A nanobody that binds a largely hydrophobic patch has to cover greasy side chains closely enough to displace water, without stranding the polar groups at the rim. That is the problem posed by this site on a DUF7793 domain-containing protein from Brumimicrobium. All structures and binding outcomes here are computational estimates, and none has been measured.

Target sequence: MKNKVEFDSPVAHIIKDERGFFLFTLKDTTSVYDLEETRQQFDFFINNSNGKPYKVLMDATGSFTFPTEEAFEYFFEHNKEVNKTAIVVTSLPMQLLMGHMLKHERTTNTKLFKSRDEAVEWLTSSLL

Starting nanobody: QVQLVESGGGLVQPGGSLRLSCAASRSLFDFLVVGWYRQAPGKERESVASHNSGGTTAYADSVKGRFTISRDNAKNTVYLQMNSLKPEDTAVYYCTTFPRETRRWSWGQGTQVTVSS

Modelled complex:
Amino acid sequence: MKNKVEFDSPVAHIIKDERGFFLFTLKDTTSVYDLEETRQQFDFFINNSNGKPYKVLMDATGSFTFPTEEAFEYFFEHNKEVNKTAIVVTSLPMQLLMGHMLKHERTTNTKLFKSRDEAVEWLTSSLL
Amino acid sequence: QVQLVESGGGLVQPGGSLRLSCAASRSLFDFLVVGWYRQAPGKERESVASHNSGGTTAYADSVKGRFTISRDNAKNTVYLQMNSLKPEDTAVYYCTTFPRETRRWSWGQGTQVTVSS
Repeated sequence: MKNKVEFDSPVAHIIKDERGFFLFTLKDTTSVYDLEETRQQFDFFINNSNGKPYKVLMDATGSFTFPTEEAFEYFFEHNKEVNKTAIVVTSLPMQLLMGHMLKHERTTNTKLFKSRDEAVEWLTSSLL
Repeated sequence: QVQLVESGGGLVQPGGSLRLSCAASRSLFDFLVVGWYRQAPGKERESVASHNSGGTTAYADSVKGRFTISRDNAKNTVYLQMNSLKPEDTAVYYCTTFPRETRRWSWGQGTQVTVSS
């Protein structure tokens, strides 16, 4: 039995996957995905990455939950370029919403995928 | 709060057409995304068509070439033109929007579409 590093909130469940990324499952909830939630998520990533660049696979396939404006801004303000985030969405409205929002932020280290397998491939590629 | 009212559903024969309307209580320019979902009895909701403020549209593979999403900004109305309807298109169709300001999805009450001979 392995000890698990785990974050669990009304909004998200996050564990450290053996493949070297955080597996972030976004819950479909009426709880607000606010700034305090986002700060706690980032603290979790930093405290469990041993000072190294980290990778996040966000599985948002079952959720319509979306962060508040402040939480969204905090993410892009604190998401260092060396860290990768793959976001998996399958619903068309969420794909179009996230595509628009990410294009507006001009990010290169956060990317959308329609399948978990493609997201894992991108996160685990040789370029860290 | 955004109010959404769907209309235009009904009973139609296979191969027929229907045009669904979704009247919004606010300007469509307030929305980053507008879209249509459907839910058949005993099945999970599935997204059908969507349009974002950047001009991108997307369709489910099962409806590509048959359904068209559009909008009339002057009437604050989103449309779903459904052609070549099949029995498997039978469902309750829901309009959804994502307002820029509230950042919370709004849903209509739905309109029934039944495709049967």

Numbering is sequential along each chain and follows no antibody scheme. The target offers a helical stretch bearing L92, P93, M94, L96, L97, H100 and M101, beside a loop bearing F64 and F66. The nanobody's CDR2 lies against the helix, and its CDR3 spans helix and loop. Every mutation is in the nanobody, and each trial is made from, and compared with, the running best.

Trial 1 makes S50→T, N52→L and G54→D in CDR2. S50 rests against target L92, P93 and L96, N52 touches L96 and hydrogen-bonds to its backbone, and G54 grazes H100. The modelled interface improves, and all three mutations are carried forward. T50 and D54 keep the same neighbours, while L52 stays on L96 without the hydrogen bond. Nanobody R103 gains target F66 and R104 bonds to the backbone of target T30, though nanobody V33 and S47 lose contacts. Leucine plausibly suits the greasy helix, but no single mutation can be credited.

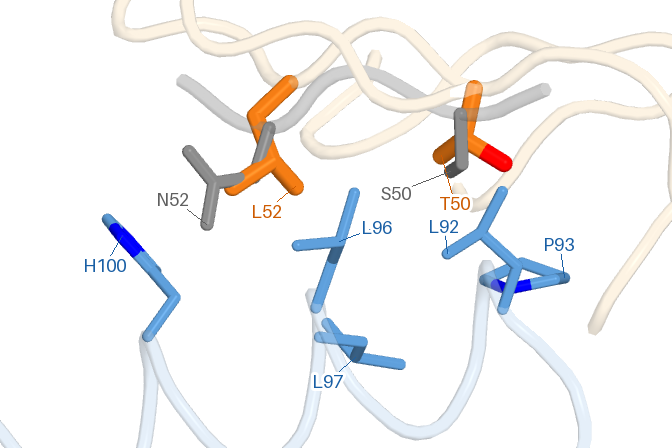
S50→T and N52→L near target L92, P93, L96 and H100, with old side chains gray, new ones orange and target residues blue. The close-ups each come from a single predicted structure, whose polar contacts are dashed; the text goes by what most predictions agree on, which may be fewer bonds.

Trial 2 combines L52→F, A58→Y and R104→Y. L52 touches target L96, A58 touches L92 and L96, and R104 bonds to the T30 backbone. Computed binding goes down sharply. F52 reaches target L96, L97 and H100, but Y58 loses L92, Y104 only brushes the surface, and nanobody W105 loses its hydrogen bond to target F64. The new rings may shift the binder out of register.

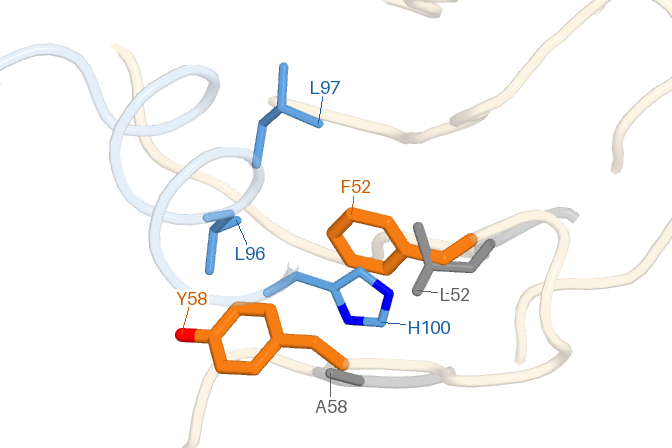
L52→F and A58→Y near target L96, L97 and H100, with the old binder laid onto the new pose.

Trial 3 pairs Y59→W with W105→Y. Y59 scarcely reaches target L92, whereas W105 nestles among F64, P93, M94 and L97 and bonds to the F64 backbone. The modelled interface deteriorates severely. The variant cannot be placed reliably, so its contacts are unknown. Losing the well-connected tryptophan seems the likelier cause.

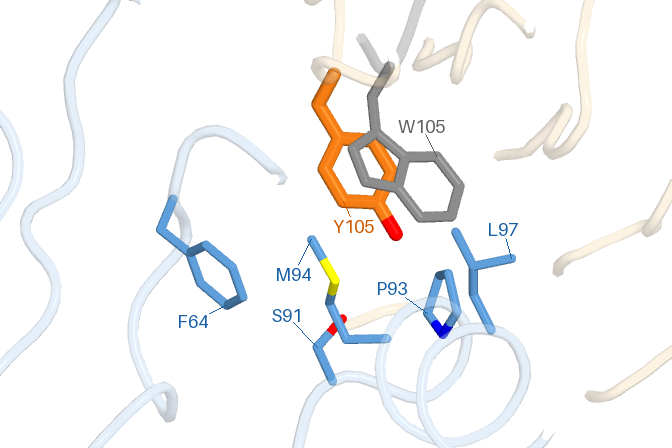
W105→Y beside target F64, P93, M94 and L97.

Trial 4 makes L52→Y alone, replacing the leucine that lies on target L96. Computed binding goes far down, and no dependable binding arrangement emerges. A rigid, hydroxyl-tipped ring may be too bulky here, which would also fit the result with phenylalanine.

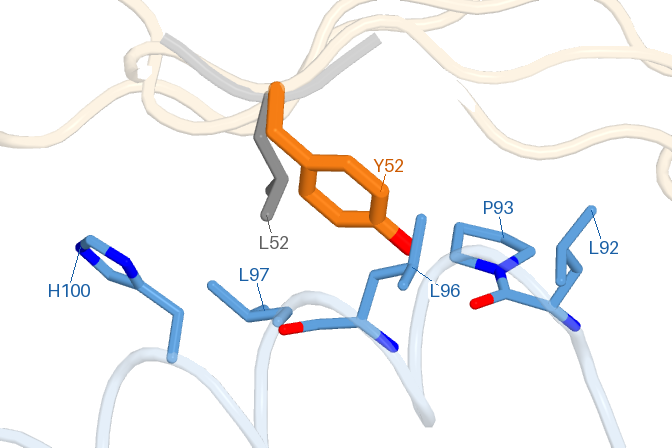
L52→Y near target L96, L97 and H100, with the variant laid onto the earlier design's pose.

Trial 5 introduces F29→S in CDR1 and P99→S in CDR3, where neither residue has a lasting contact with the target. Computed binding goes up, making this the running best. Neither serine settles on the target either, but nanobody L32 now reaches target M101. The contacts explain little, although an indirect change in loop shape or flexibility is possible.

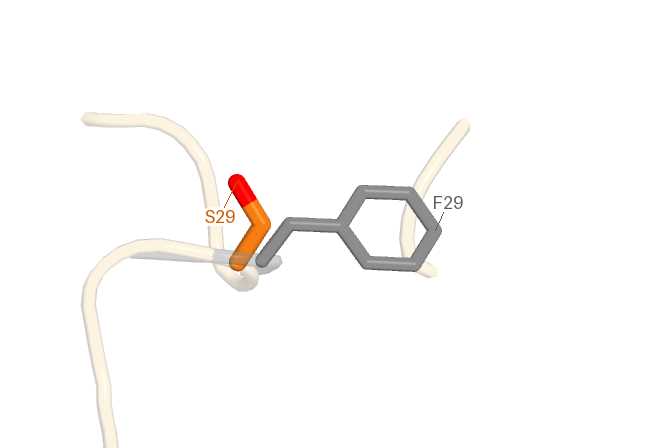
F29→S, with no target residue close enough to be drawn.

Trial 6 makes T50→S, R103→H and W105→F. T50 now touches target P93 and L96, R103 lies along F66, T68 and E69, and W105 bridges loop and helix. The result is a large deterioration of the modelled interface. S50 trades P93 for L92, and H103 bonds to the target P67 backbone but leaves F66 and E69. F105 loses L97 and the bond to F64. A smaller ring without tryptophan's NH could account for those last losses, though the blame cannot be divided.

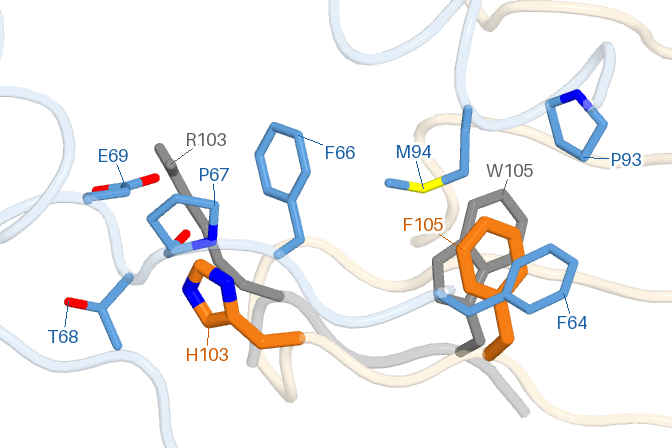
R103→H and W105→F with target F64, F66, P67, T68, E69, P93 and M94.

Trial 7 tests L52→E, where the leucine in the running best leans on target H100. The modelled interface deteriorates greatly, leaving no trustworthy pose. A carboxylate is costly to strip of water, and the nearby hydrophobic helix probably offers little in return.

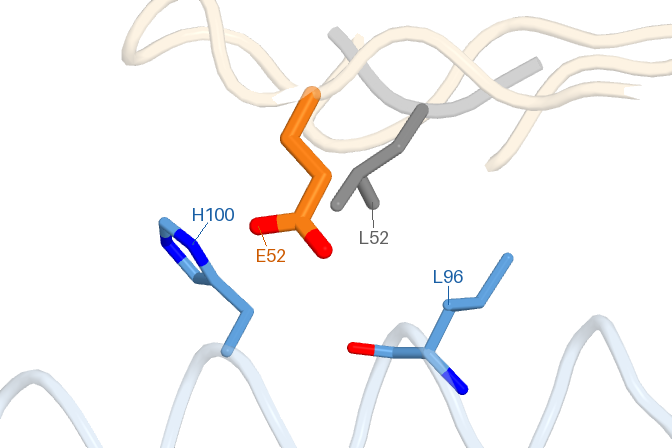
L52→E beside target L96 and H100.

Trial 8 brings together L32→M, F98→L and R104→Y. L32 touches target L97 and M101, F98 touches F66 and L97, and R104 bonds to T30. Computed binding goes down steeply. M32 keeps only L97, L98 keeps only F66, and Y104 rests on T30 without a hydrogen bond. Nanobody T56 gains target L96, but W105 loses M94. Thinner coverage of the helix around L97 may contribute.

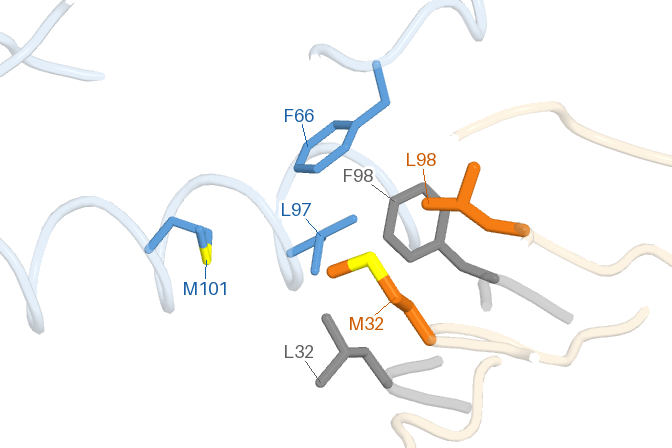
L32→M and F98→L near target F66, L97 and M101.

Trial 9 makes T50→R at the position facing target P93 and L96. Computed binding goes down by a wide margin, and the binder's placement becomes uncertain. The long, charged side chain presumably finds no partner on this nonpolar surface.

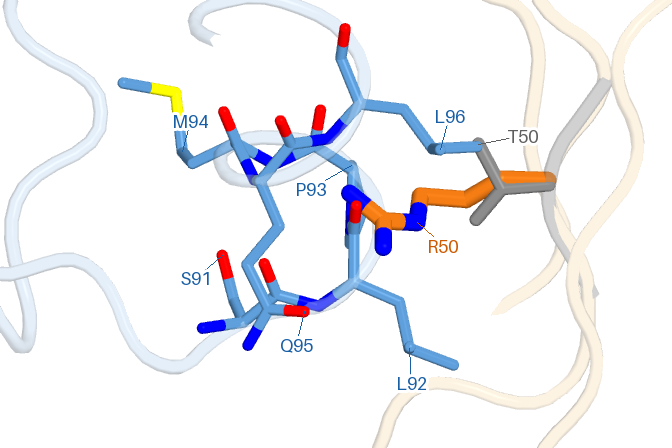
T50→R near target L92, P93 and L96, with the variant laid onto the earlier design's pose.

Trial 10 changes two neighbours, R104→Q and W105→Y, which bond to the target backbone at T30 and F64 respectively. The modelled interface deteriorates markedly. Both bonds vanish, and target L97 loses contact with nanobody positions 32, 33 and 105. New hydrogen bonds, from nanobody D54 to target H100 and from R103 to the P67 backbone, apparently cannot compensate.

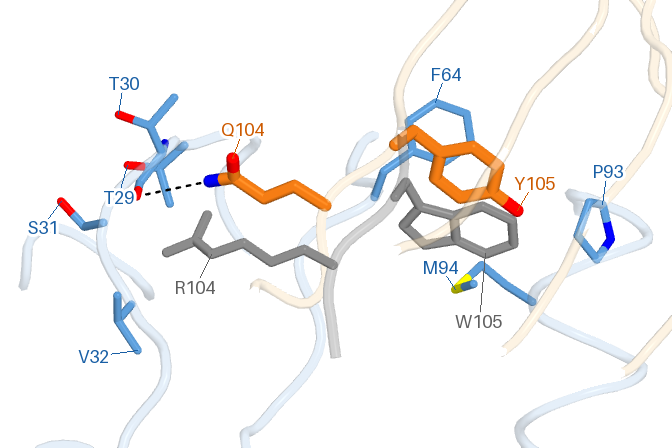
W105→Y and R104→Q near target T30, F64, P93 and M94.

Trial 11 tries L52→T, again replacing the leucine against target H100. Computed binding goes down. T52 touches target L96 instead, and nanobody L32 slips off target M101. The shorter, more polar threonine probably covers this part of the helix less well.

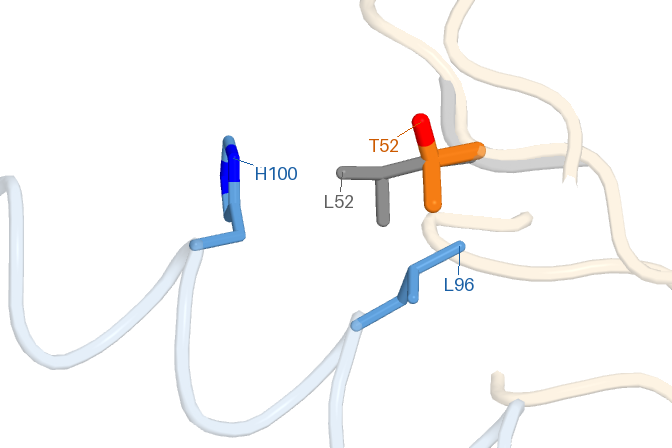
L52→T beside target L96 and H100.

Trial 12 makes F98→V, exchanging the ring that touches target F66 and L97. The modelled interface deteriorates sharply. V98 makes no persistent contact, and nanobody L32 and S47 lose target M101 and P93, although D54 bonds to H100. Valine is hydrophobic too, so the likely deficit is reach and ring surface.

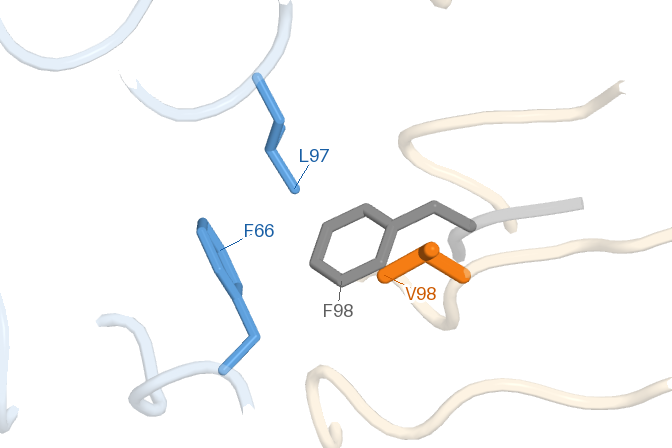
F98→V beside target F66 and L97.

Trial 13 combines S29→F, L52→S and E101→R. Of these nanobody residues, only L52 steadily touches the target, at H100. Computed binding goes a long way down. S52 touches target L96, F29 and R101 make no steady contact, and R104 loses its bond to T30, despite added packing on target L92 and P93. Shrinking residue 52 and partly undoing trial 5 are both plausible causes.

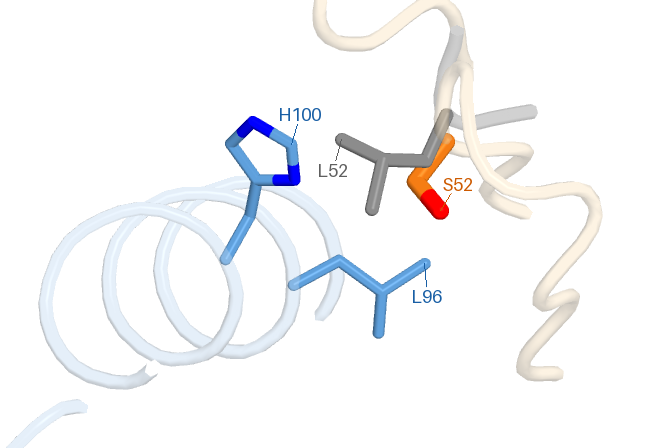
L52→S beside target L96 and H100.

Trial 14 makes T50→Y, where threonine touches target P93 and L96. The modelled interface improves, and the tyrosine joins the running best. Y50 covers L92 as well as P93 and L96, even as nanobody L32 leaves target L97 and nanobody Y37 leaves F64 and P93. Set beside arginine, this suggests that the position rewards a broad, uncharged face that can lie against proline and leucine.

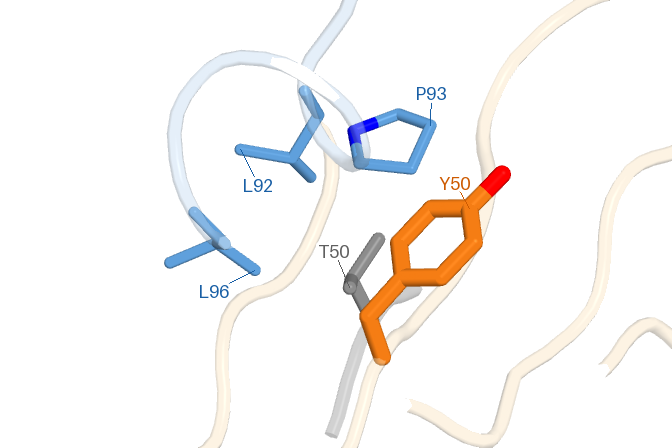
T50→Y beside target L92, P93 and L96.

Trial 15 makes L52→Q, A58→F and W105→I. L52 now touches both L96 and H100 on the target, A58 sits against L92 and L96, and W105 retains its bridge from F64 to the helix. Computed binding goes down heavily, with no credible pose to inspect. Added polarity at 52, crowding at 58 or the missing ring at 105 could each be responsible.

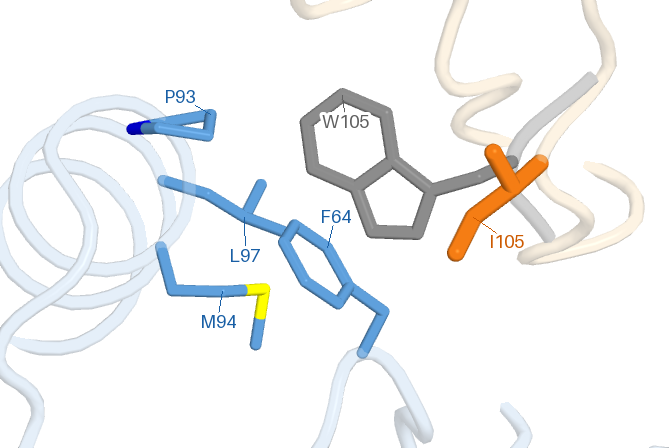
W105→I near target F64, P93, M94 and L97, with the variant laid onto the earlier design's pose.

Trial 16 joins L52→Q to R104→K and W105→F. It replaces the leucine on target L96 and H100 and the residues bonded to T30 and F64. The modelled interface deteriorates greatly. Q52 keeps its neighbours and bonds to H100, and F105 preserves the tryptophan's packing partners, but the bonds to T30 and F64 are gone. Their loss may outweigh the gains, which include a bond from nanobody R103 to target P67.

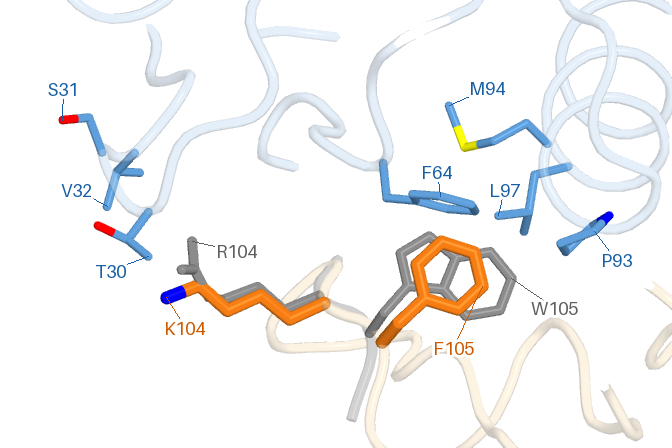
W105→F and R104→K near target T30, F64, P93, M94 and L97.

Trial 17 makes R104→N alone, changing the residue bonded to the backbone of target T30. Computed binding goes down. N104 has no stable contact and other contacts are unchanged, which suggests that asparagine is too short to make a useful bond that arginine can reach.

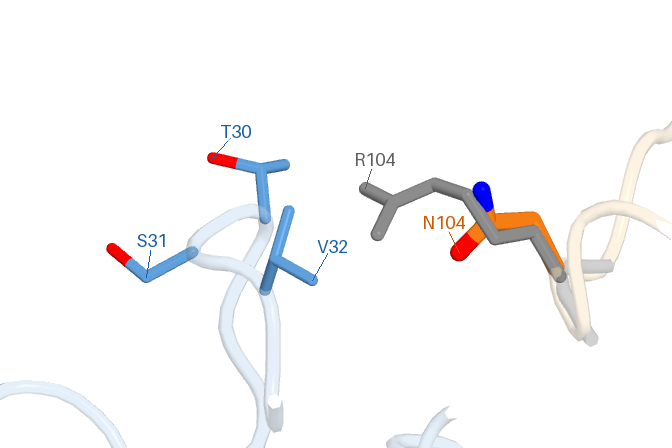
R104→N near target T30, S31 and V32.

The overall best is the design from trial 14, carrying F29→S, S50→Y, N52→L, G54→D and P99→S relative to the start. Its computed binding is far above that of the starting nanobody, and its interface is predicted with confidence.

Final nanobody: QVQLVESGGGLVQPGGSLRLSCAASRSLSDFLVVGWYRQAPGKERESVAYHLSDGTTAYADSVKGRFTISRDNAKNTVYLQMNSLKPEDTAVYYCTTFSRETRRWSWGQGTQVTVSS

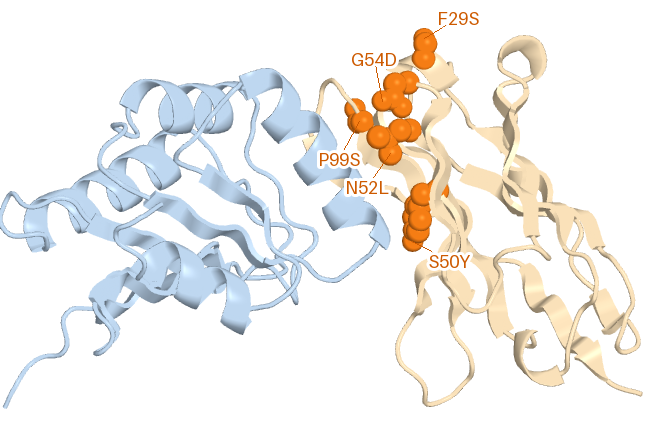
The whole final complex, with the target pale blue, the binder pale orange and side chains that differ from the start as orange spheres.

The predictions favor a binder that covers the target helix with well-fitted, largely nonpolar side chains. In CDR2, that means tyrosine at 50 over target L92, P93 and L96, and leucine at 52 against L96 and H100. In CDR3, they favor phenylalanine at 98 reaching target F66 and L97, and arginine at 104 bonding to the T30 backbone. Tryptophan at 105 appears central, combining broad packing with a bond to the F64 backbone, although it is only ever replaced alongside other mutations. Nanobody L32, V33, A58 and R103 support this core, and the serines at 29 and 99 are favored as a pair without steady contacts of their own.

The predictions argue against arginine at 50, against aromatic, charged or small polar replacements for leucine at 52, and against shorter side chains at 98 or 104. They also counsel against giving up the backbone bonds at target T30 and F64, since every variant seen to lose either has lower computed binding, whatever it gains elsewhere.